# Nanobody Substitutions Against a Thioredoxin

The target is thioredoxin from Betaproteobacteria.

Target sequence: MPPSPRPFSVICLCAEWCPTCREYQFVFRQVGQAFPNLRFRWLDIEIDTEAVGDLDIENFPTLLIHRESSVLFYGVMRPMTENLVRLLEHISGFSTAECHDYIRASSMHRQWQTSPEIRHLVELISRDDK

Starting nanobody, numbered sequentially along the chain: QVQLQESGGGLVQAGGSLRLSCAASGSIPSNSVFGWYRQAPGKEREFVAGISSAGLAAYADSVKGRFTISRDNAKNTVYLQMNSLKPEDTAVYYCAVGIYDRTKYGLYIIDGNEYWGQGTQVTVSS

The predicted pose of the binder on its target:
């Protein structure tokens, strides 16, 4: 029986000089323990510059959630545990068909799929995850 | 492979102070973070304070200004100085270390890559 693919990757984009980011790292880790079937990755915008590239990050924390090539969330997240948990409870159970419908559900969701900066990050992370 | 031992708990009157210690043994990567968590009876475990390898601290709102976390890397020991204690601080306090896997792009949280101590009881009487 082949191993199941990992359904979702959760990426946090932050900076160590930001106090909110330092606190959110512990929130992010706690949520990761509650969702052990998802991958959780922390990128520092000043260290992980190749992956971040030209991505426009105006506020922290910024999250990117993707399943394979499909982007399910990109944006600033208020730094409370319940906000991330609610989002993950909503999307982490999606079937492939539900993901396909969700990424096309609005112009904003569709823009995430074609943004060169978001695609760059997803492609690099997906290769590194292998 | 990492073992944590908490000490310093006990009974103290409201307004008092305690200093918790967490001694770590085993192989501790430089990118590790240490945290203190607490669990009161009938409640979920909650974050109290954390400290990075660089000494940058974070605190839960309920303890800011009263608790101070510090780290002695030479001794692999983390401390939690708890001042102005309240009955609401009564809980079992746990030390934890989170180990990240440094990848080409970022820090990756691997399932099971967190180690916990056995806990130390703090009881604050009125």
């Amino acid at each position: 029986m082949p191993p199941s693919p990992r359904p979702f990757s959760v990426i946090c984009l932050c900076a160590e000089w930001c106090p909110t980011c330092r606190e959110y790292q512990f929130v992010f880790r706690q949520v990761g323990q509650a969702f052990p079937n998802l991958r959780f990755r922390w990128l520092d915008i000043e260290i992980d510059t190749e992956a971040v590239g030209d991505l426009d990050i105006e506020n922290f924390p910024t999250l990117l959630i993707h399943r394979e090539s499909s982007v399910l969330f990109y944006g600033v997240m208020r730094p409370m545990t319940e906000n991330l948990v609610r989002l993950l409870e909503h999307i982490s159970g999606f079937s492939t068909a539900e993901c396909h419908d969700y990424i096309r559900a609005s112009s904003m969701h569709r823009q995430w799929q074609t943004s060169p900066e978001i695609r760059h990050l997803v492609e690099l992370i997906s290769r590194d995850d292998k | 492979q990492v073992q944590l031992q908490e000490s310093g708990g006990g009974l103290v009157q409201a307004g008092g102070s305690l200093r918790l210690s967490c001694a770590a043994s085993g192989s501790i990567p430089s990118n590790s973070v240490f945290g203190w968590y607490r669990q009161a009876p009938g409640k979920e475990r909650e974050f109290v304070a954390g400290i990075s390898s660089a000494g940058l601290a974070a605190y839960a709102d309920s303890v800011k200004g009263r608790f101070t976390i510090s780290r002695d890397n030479a001794k692999n020991t983390v401390y939690l100085q708890m001042n102005s204690l309240k009955p609401e601080d009564t809980a079992v306090y746990y030390c934890a270390v989170g180990i990240y896997d440094r990848t080409k792009y970022g820090l990756y949280i691997i399932d099971g890559n967190e180690y916990w101590g056995q806990g130390t009881q703090v009881t604050v009487s009125s």

All structures and binding effects here are computed rather than measured, and may be mistaken.

## S52I, Y100T, G106Y and E114P

Problem: The starting nanobody is the first reference. Its CDR2 residue S52 grazes target E16. In CDR3, Y100 rests on target R29, G106's backbone hydrogen-bonds to target D48, and E114 pairs with R29 and hydrogen-bonds to target Q33. What follows from S52I, Y100T, G106Y and E114P together?

Solution: The mutant ranks far worse, with no reliable pose. Proline removes a charge and tyrosine may crowd the glycine's site, but no substitution can be blamed individually.

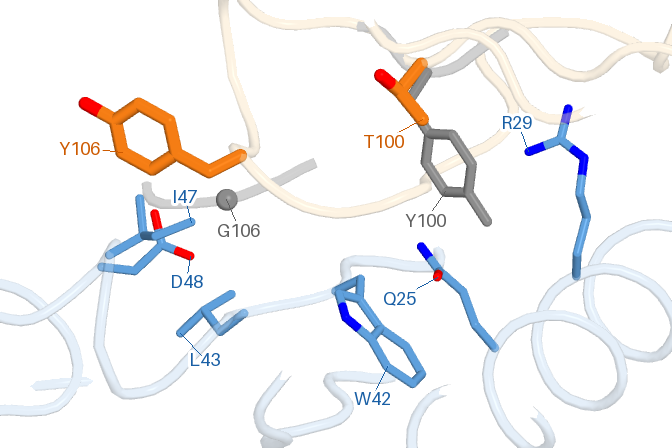
G106Y and Y100T overlaid on the earlier pose near target R29 and D48, with old side chains gray, new ones orange and target residues blue. Each close-up shows one of several predicted models, with close polar atoms joined by dashes; the text counts only contacts that most of the models share.

## Y105L

Problem: In CDR3, Y105 lies against target E50, A51, L124, I125 and D128, hydrogen-bonding to E50 and, through its backbone, to target R41. How does Y105L fare?

Solution: It is predicted to diminish binding, and its placement is uncertain. This partly greasy, partly acidic site probably suits tyrosine's broad ring and hydroxyl, both of which leucine lacks.

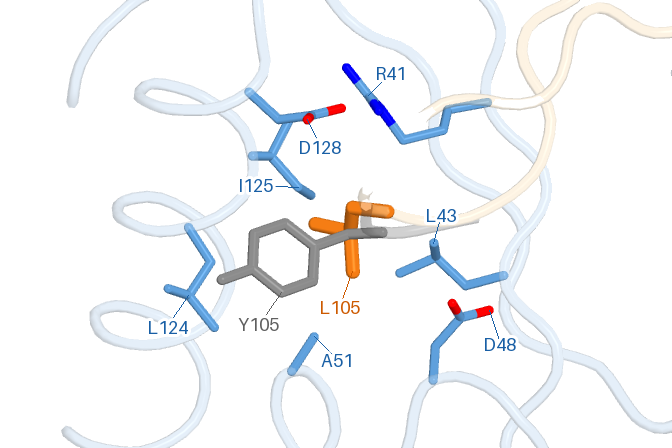
Y105L among target R41, A51, L124, I125 and D128.

## I99V

Problem: CDR3 residue I99 only brushes target R29. What does trimming it with I99V do?

Solution: The ranking is essentially unchanged. Valine brushes R29 too, so the missing methyl group apparently contributes little. The reference stays.

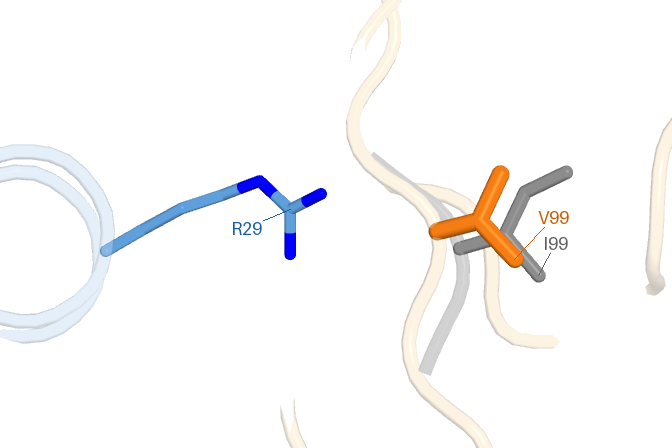
I99V beside target R29.

## G98A, Y100F, L107I and I109L

Problem: In CDR3, G98 grazes target R29 and Y100 leans on it. L107 and I109 pair backbones with target W42 and F40, respectively, and I109 also packs against F28, R29 and F40. What comes of G98A, Y100F, L107I and I109L?

Solution: The set is computed to be neutral and is not kept. A98 and F100 pack against R29, while L109 loses the packing with F40. Both backbone pairings survive, plausibly because they depend little on which branched side chain is present.

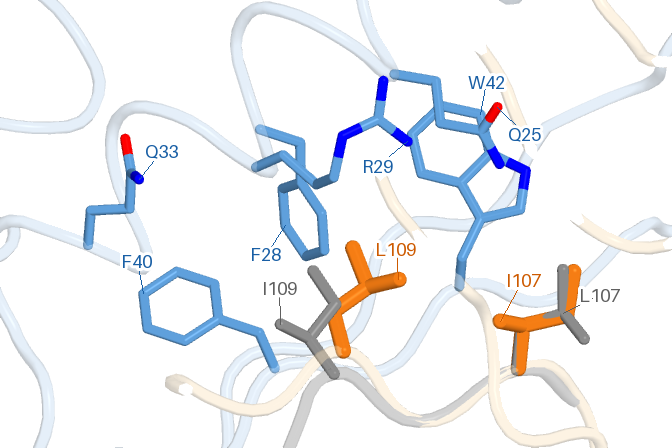
I109L and L107I near target F28, R29, F40 and W42.

## V33L

Problem: V33, in CDR1, sits against F26 on a target helix. What is the effect of the longer side chain in V33L?

Solution: The mutant outperforms in silico and becomes the reference. Leucine keeps F26 and also reaches target Q25, likely covering more of the helix face.

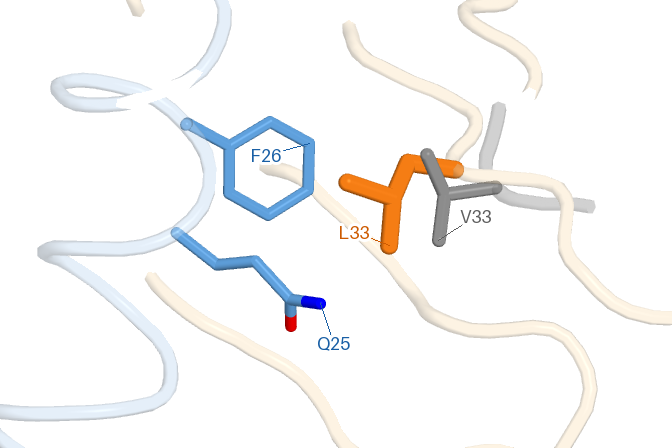
V33L beside target Q25 and F26.

## E114I

Problem: In this reference, CDR3 residue E114 makes only glancing contact with target R29 and Q33. How does the hydrophobic E114I compare?

Solution: It ranks worse, although isoleucine packs against both residues. These polar partners may offer little reward for a large greasy group, but the contacts alone do not explain the drop.

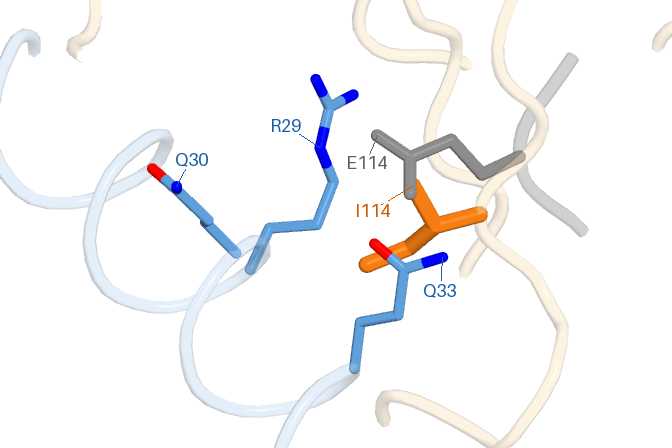
E114I near target R29, Q30 and Q33.

## L56G, I99Q, Y108D and D111P

Problem: CDR2 residue L56 rests on target E16 and R22. In CDR3, I99's backbone now hydrogen-bonds to target R29, Y108 packs against and hydrogen-bonds to target R39, and D111 skims target Q33 and P36. What happens with L56G, I99Q, Y108D and D111P?

Solution: Together they are predicted to boost binding greatly, and all enter the reference. G56's backbone bonds to E16, Q99 retains the R29 bond, and P111 packs against P36. D108 stays against R39 and forms a salt bridge with target R41, despite the like-charged target D129 nearby.

Elsewhere, binder S52 and I110 gain hydrogen bonds to E16 and Q33, respectively, while binder Y100 leaves R29 and T103 trades its R41 bond for packing. An acid plausibly suits this arginine-bearing strand, but the credit belongs to the set.

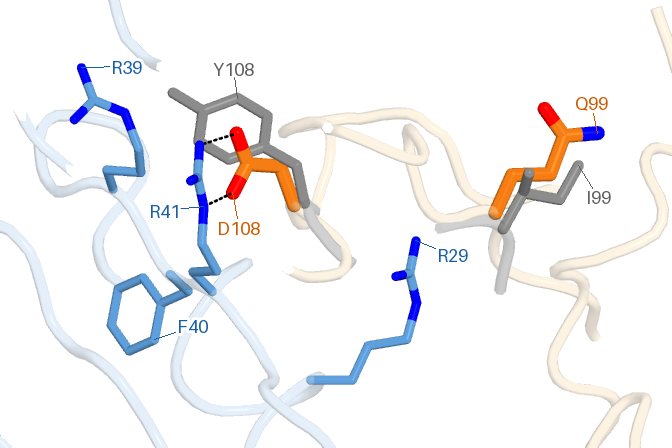
Y108D and I99Q near target R29, R39 and R41.

## D108G

Problem: Binder D108 touches target R39 and pairs with R41, close to acidic D129. What does removing its side chain with D108G do?

Solution: The mutant is expected to be a much weaker binder, and no dependable pose emerges. Losing the salt bridge probably matters, though glycine may also loosen the stretch of CDR3 that pairs with the target strand.

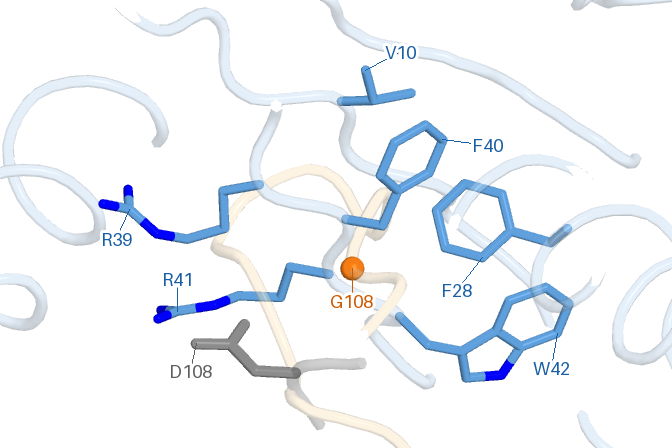
D108G overlaid on the earlier pose beside target R39 and R41.

## Y59I, T103M, K104T and I109Y

Problem: Y59, in CDR2, grazes target E23. In CDR3, T103 packs against target R41 and hydrogen-bonds to D128, K104 skims target D48 and D128, and I109 nestles against target F28, R29 and F40. Where do Y59I, T103M, K104T and I109Y lead?

Solution: The combination underperforms in silico. I59 remains peripheral, M103 only packs, and T104 now bonds to D128. Y109 keeps its backbone pairing but exchanges packing with F28 and F40 for target G32 and Q33. Binder S52, Q99 and I110 lose hydrogen bonds. Tyrosine may be too large for the aromatic site, though it is not tested alone.

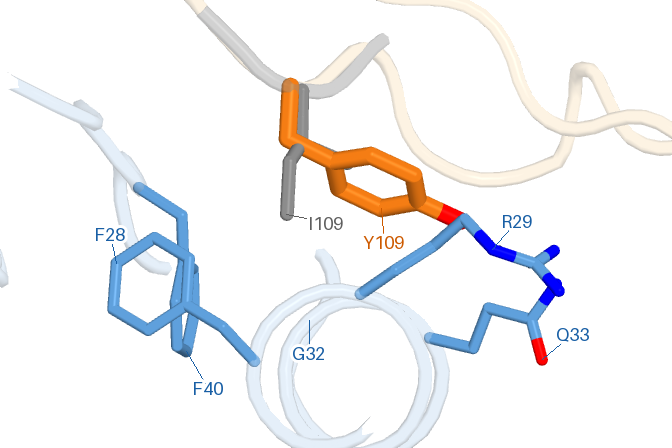
I109Y among target F28, R29, G32, Q33 and F40.

## N113G

Problem: CDR3 residue N113 hydrogen-bonds to target R29 through its backbone. How does N113G fare?

Solution: It is computed to be favorable and joins the reference. G113 barely reaches target R29 and Q33, but binder Y100 regains its packing with R29 and hydrogen-bonds to target Q25. Glycine's flexibility may let the loop settle more closely.

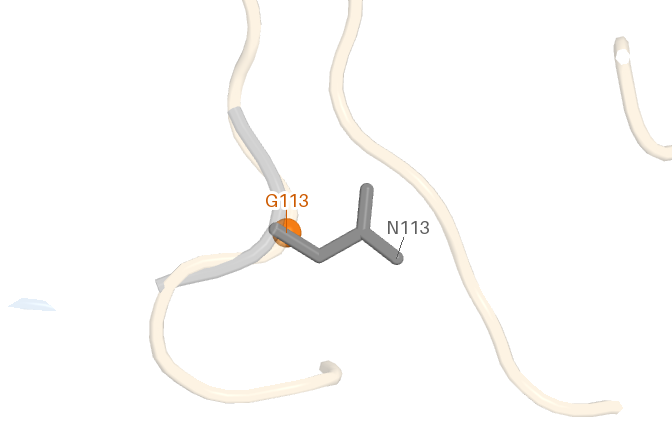
N113G, with no target residue near enough to be drawn.

## Q99R

Problem: Binder Q99 also uses its backbone to bond with target R29. What does adding a positive charge through Q99R do?

Solution: The mutant is expected to be a weaker binder. The backbone bond persists, but binder L33 and Y100 lose packing with R29, and D108 with target R39. Neutral residues are tolerated here, so a long cation may disturb the neighboring target arginine.

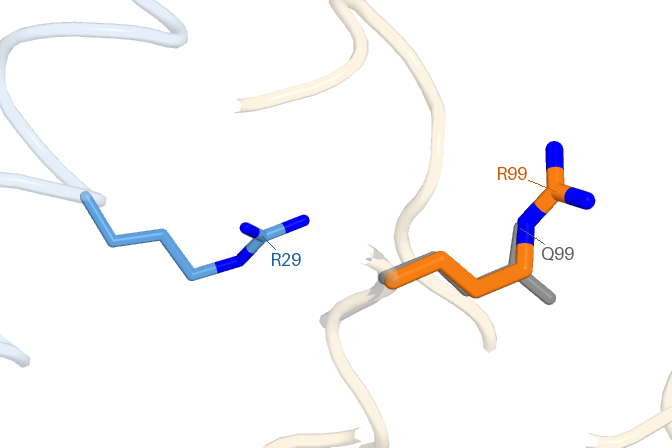
Q99R beside target R29.

## Y59F

Problem: Y59, in CDR2, has only slight contact with target E23. Does deleting its hydroxyl with Y59F change anything?

Solution: Predicted binding holds about level, and the reference stays. Phenylalanine is equally marginal at the interface, suggesting that the hydroxyl does little there.

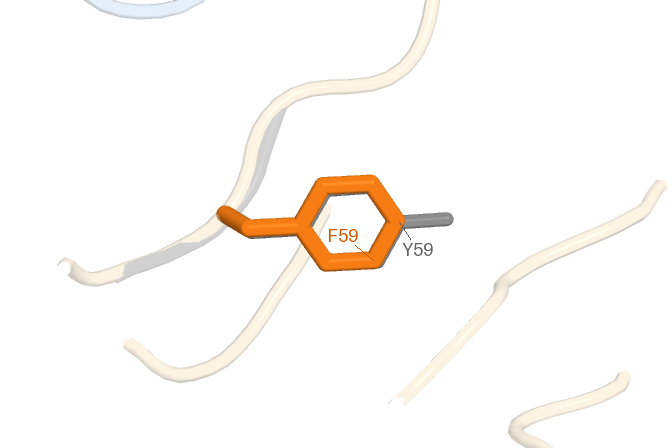
Y59F, with no target residue within drawing range.

## S52Y, A54N, Y100F and E114D

Problem: In CDR2, S52 hydrogen-bonds to target E16 and A54 packs against it. In CDR3, Y100 bonds to target Q25 and rests on R29, while E114 forms a salt bridge with R29 and touches Q33. What results from S52Y, A54N, Y100F and E114D?

Solution: The set is computed to be strongly unfavorable. Y52 leaves E16 for target R22, Q25 and F26, and N54 bonds to E16. F100 merely packs against Q25, while D114 preserves its predecessor's contacts. Binder G56 loses its E16 bond and L33 its R29 contact. Bulk at binder position 52 may displace CDR2, but the other substitutions could share responsibility.

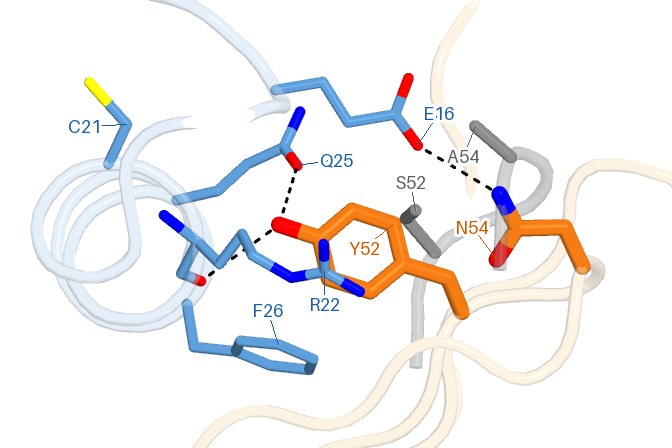
S52Y and A54N near target E16, R22, Q25 and F26.

## G50K

Problem: G50, in CDR2, hardly contacts target F26. What happens when G50K puts a long, charged side chain there?

Solution: It ranks far worse. Lysine forms a salt bridge with target E16, packs against R22 and bonds to Q25, but binder S52 and A54 lose E16, and L33 loses target R29. Accommodating lysine seems to cost more than its new contacts return.

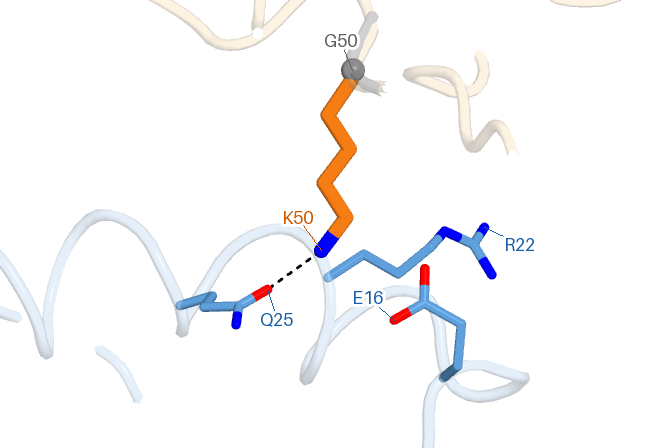
G50K near target E16, R22 and Q25, with the old binder overlaid on the new pose.

## E114V

Problem: Binder E114 pairs with target R29 and lies against Q33. How does the small hydrophobic substitution E114V compare?

Solution: It performs about equally in silico and is not adopted. Valine packs against both residues. Binder L33 and Y37 gain hydrogen bonds to R29, perhaps offsetting the contacts that Q99 and Y100 lose. The salt bridge appears dispensable here, so charge loss alone is a doubtful explanation for E114I, which was tested in an earlier reference.

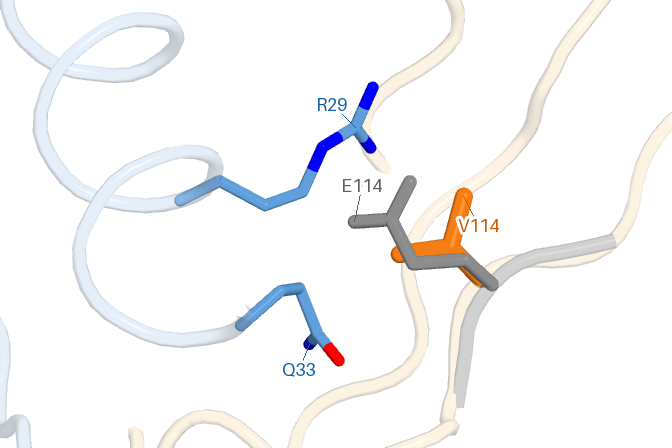
E114V beside target R29 and Q33.

## G50A, Y59T, T103R and D108S

Problem: In CDR2, G50 and Y59 skim target F26 and E23, respectively. In CDR3, T103 touches target R41 and bonds to D128, while D108 lies against target R39 and pairs with R41. What do G50A, Y59T, T103R and D108S do together?

Solution: They are predicted to diminish binding sharply. A50 packs against F26, and T59 has no lasting contact. R103 bonds to D128's backbone but brings positive charge beside R41, just as S108 gives up the salt bridge. Binder S52 and A54 again lose target E16. Both electrostatics and crowding are plausible causes, and this mutant cannot separate them.

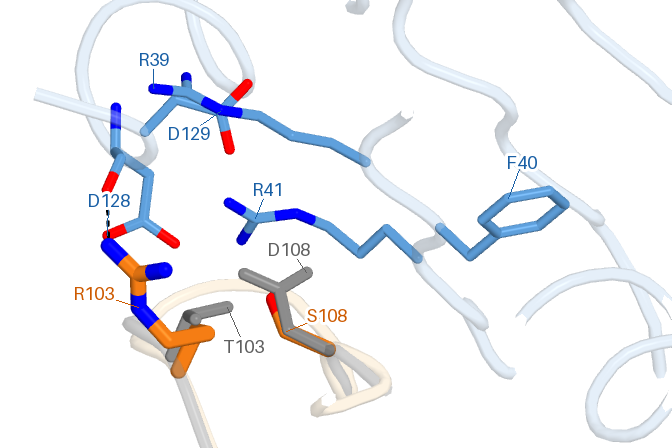
T103R and D108S near target R39, R41 and D128.

## What the target wants

The best design carries V33L, L56G, I99Q, Y108D, D111P and N113G. It ranks far better than the start and has a confidently predicted interface.

Final sequence: QVQLQESGGGLVQAGGSLRLSCAASGSIPSNSLFGWYRQAPGKEREFVAGISSAGGAAYADSVKGRFTISRDNAKNTVYLQMNSLKPEDTAVYYCAVGQYDRTKYGLDIIPGGEYWGQGTQVTVSS

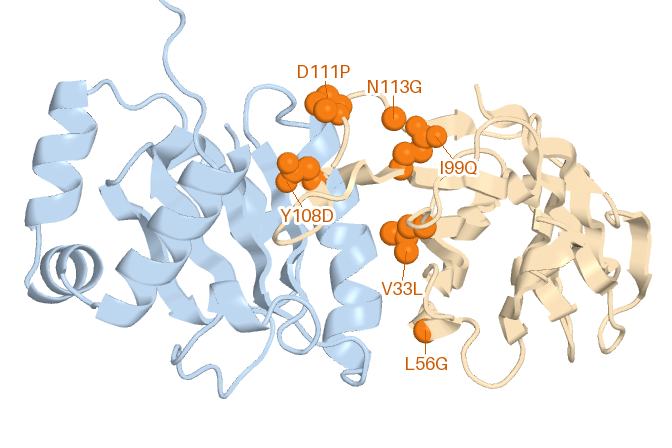
The final complex, with the target pale blue, the binder pale orange and side chains that differ from the start as orange spheres.

The predictions favor a CDR3 whose L107 and I109 pair backbones with target W42 and F40. Between them, they favor aspartate at binder position 108, facing target R41. Y105 supplies a ring and hydroxyl for the site around target E50 and L124, and an aliphatic residue at 109 suits target F28.

On the helix, the predictions favor leucine at binder position 33 against target Q25 and F26, with glycine at 113 apparently helping Y100 meet R29. Small CDR2 residues at 50, 52, 54 and 56 accompany the best fit around target E16. Binder K64 and R102 retain salt bridges to target E23 and D48, though neither is tested.

The predictions disfavor bulk at binder position 50, arginine at 99, leucine at 105, glycine at 108 and isoleucine at 114. Less certainly, they argue against large residues at 52 and 109 and positive charge at 103. Above all, they discourage new contacts that come at the expense of the existing fit around target E16, R29 and R41.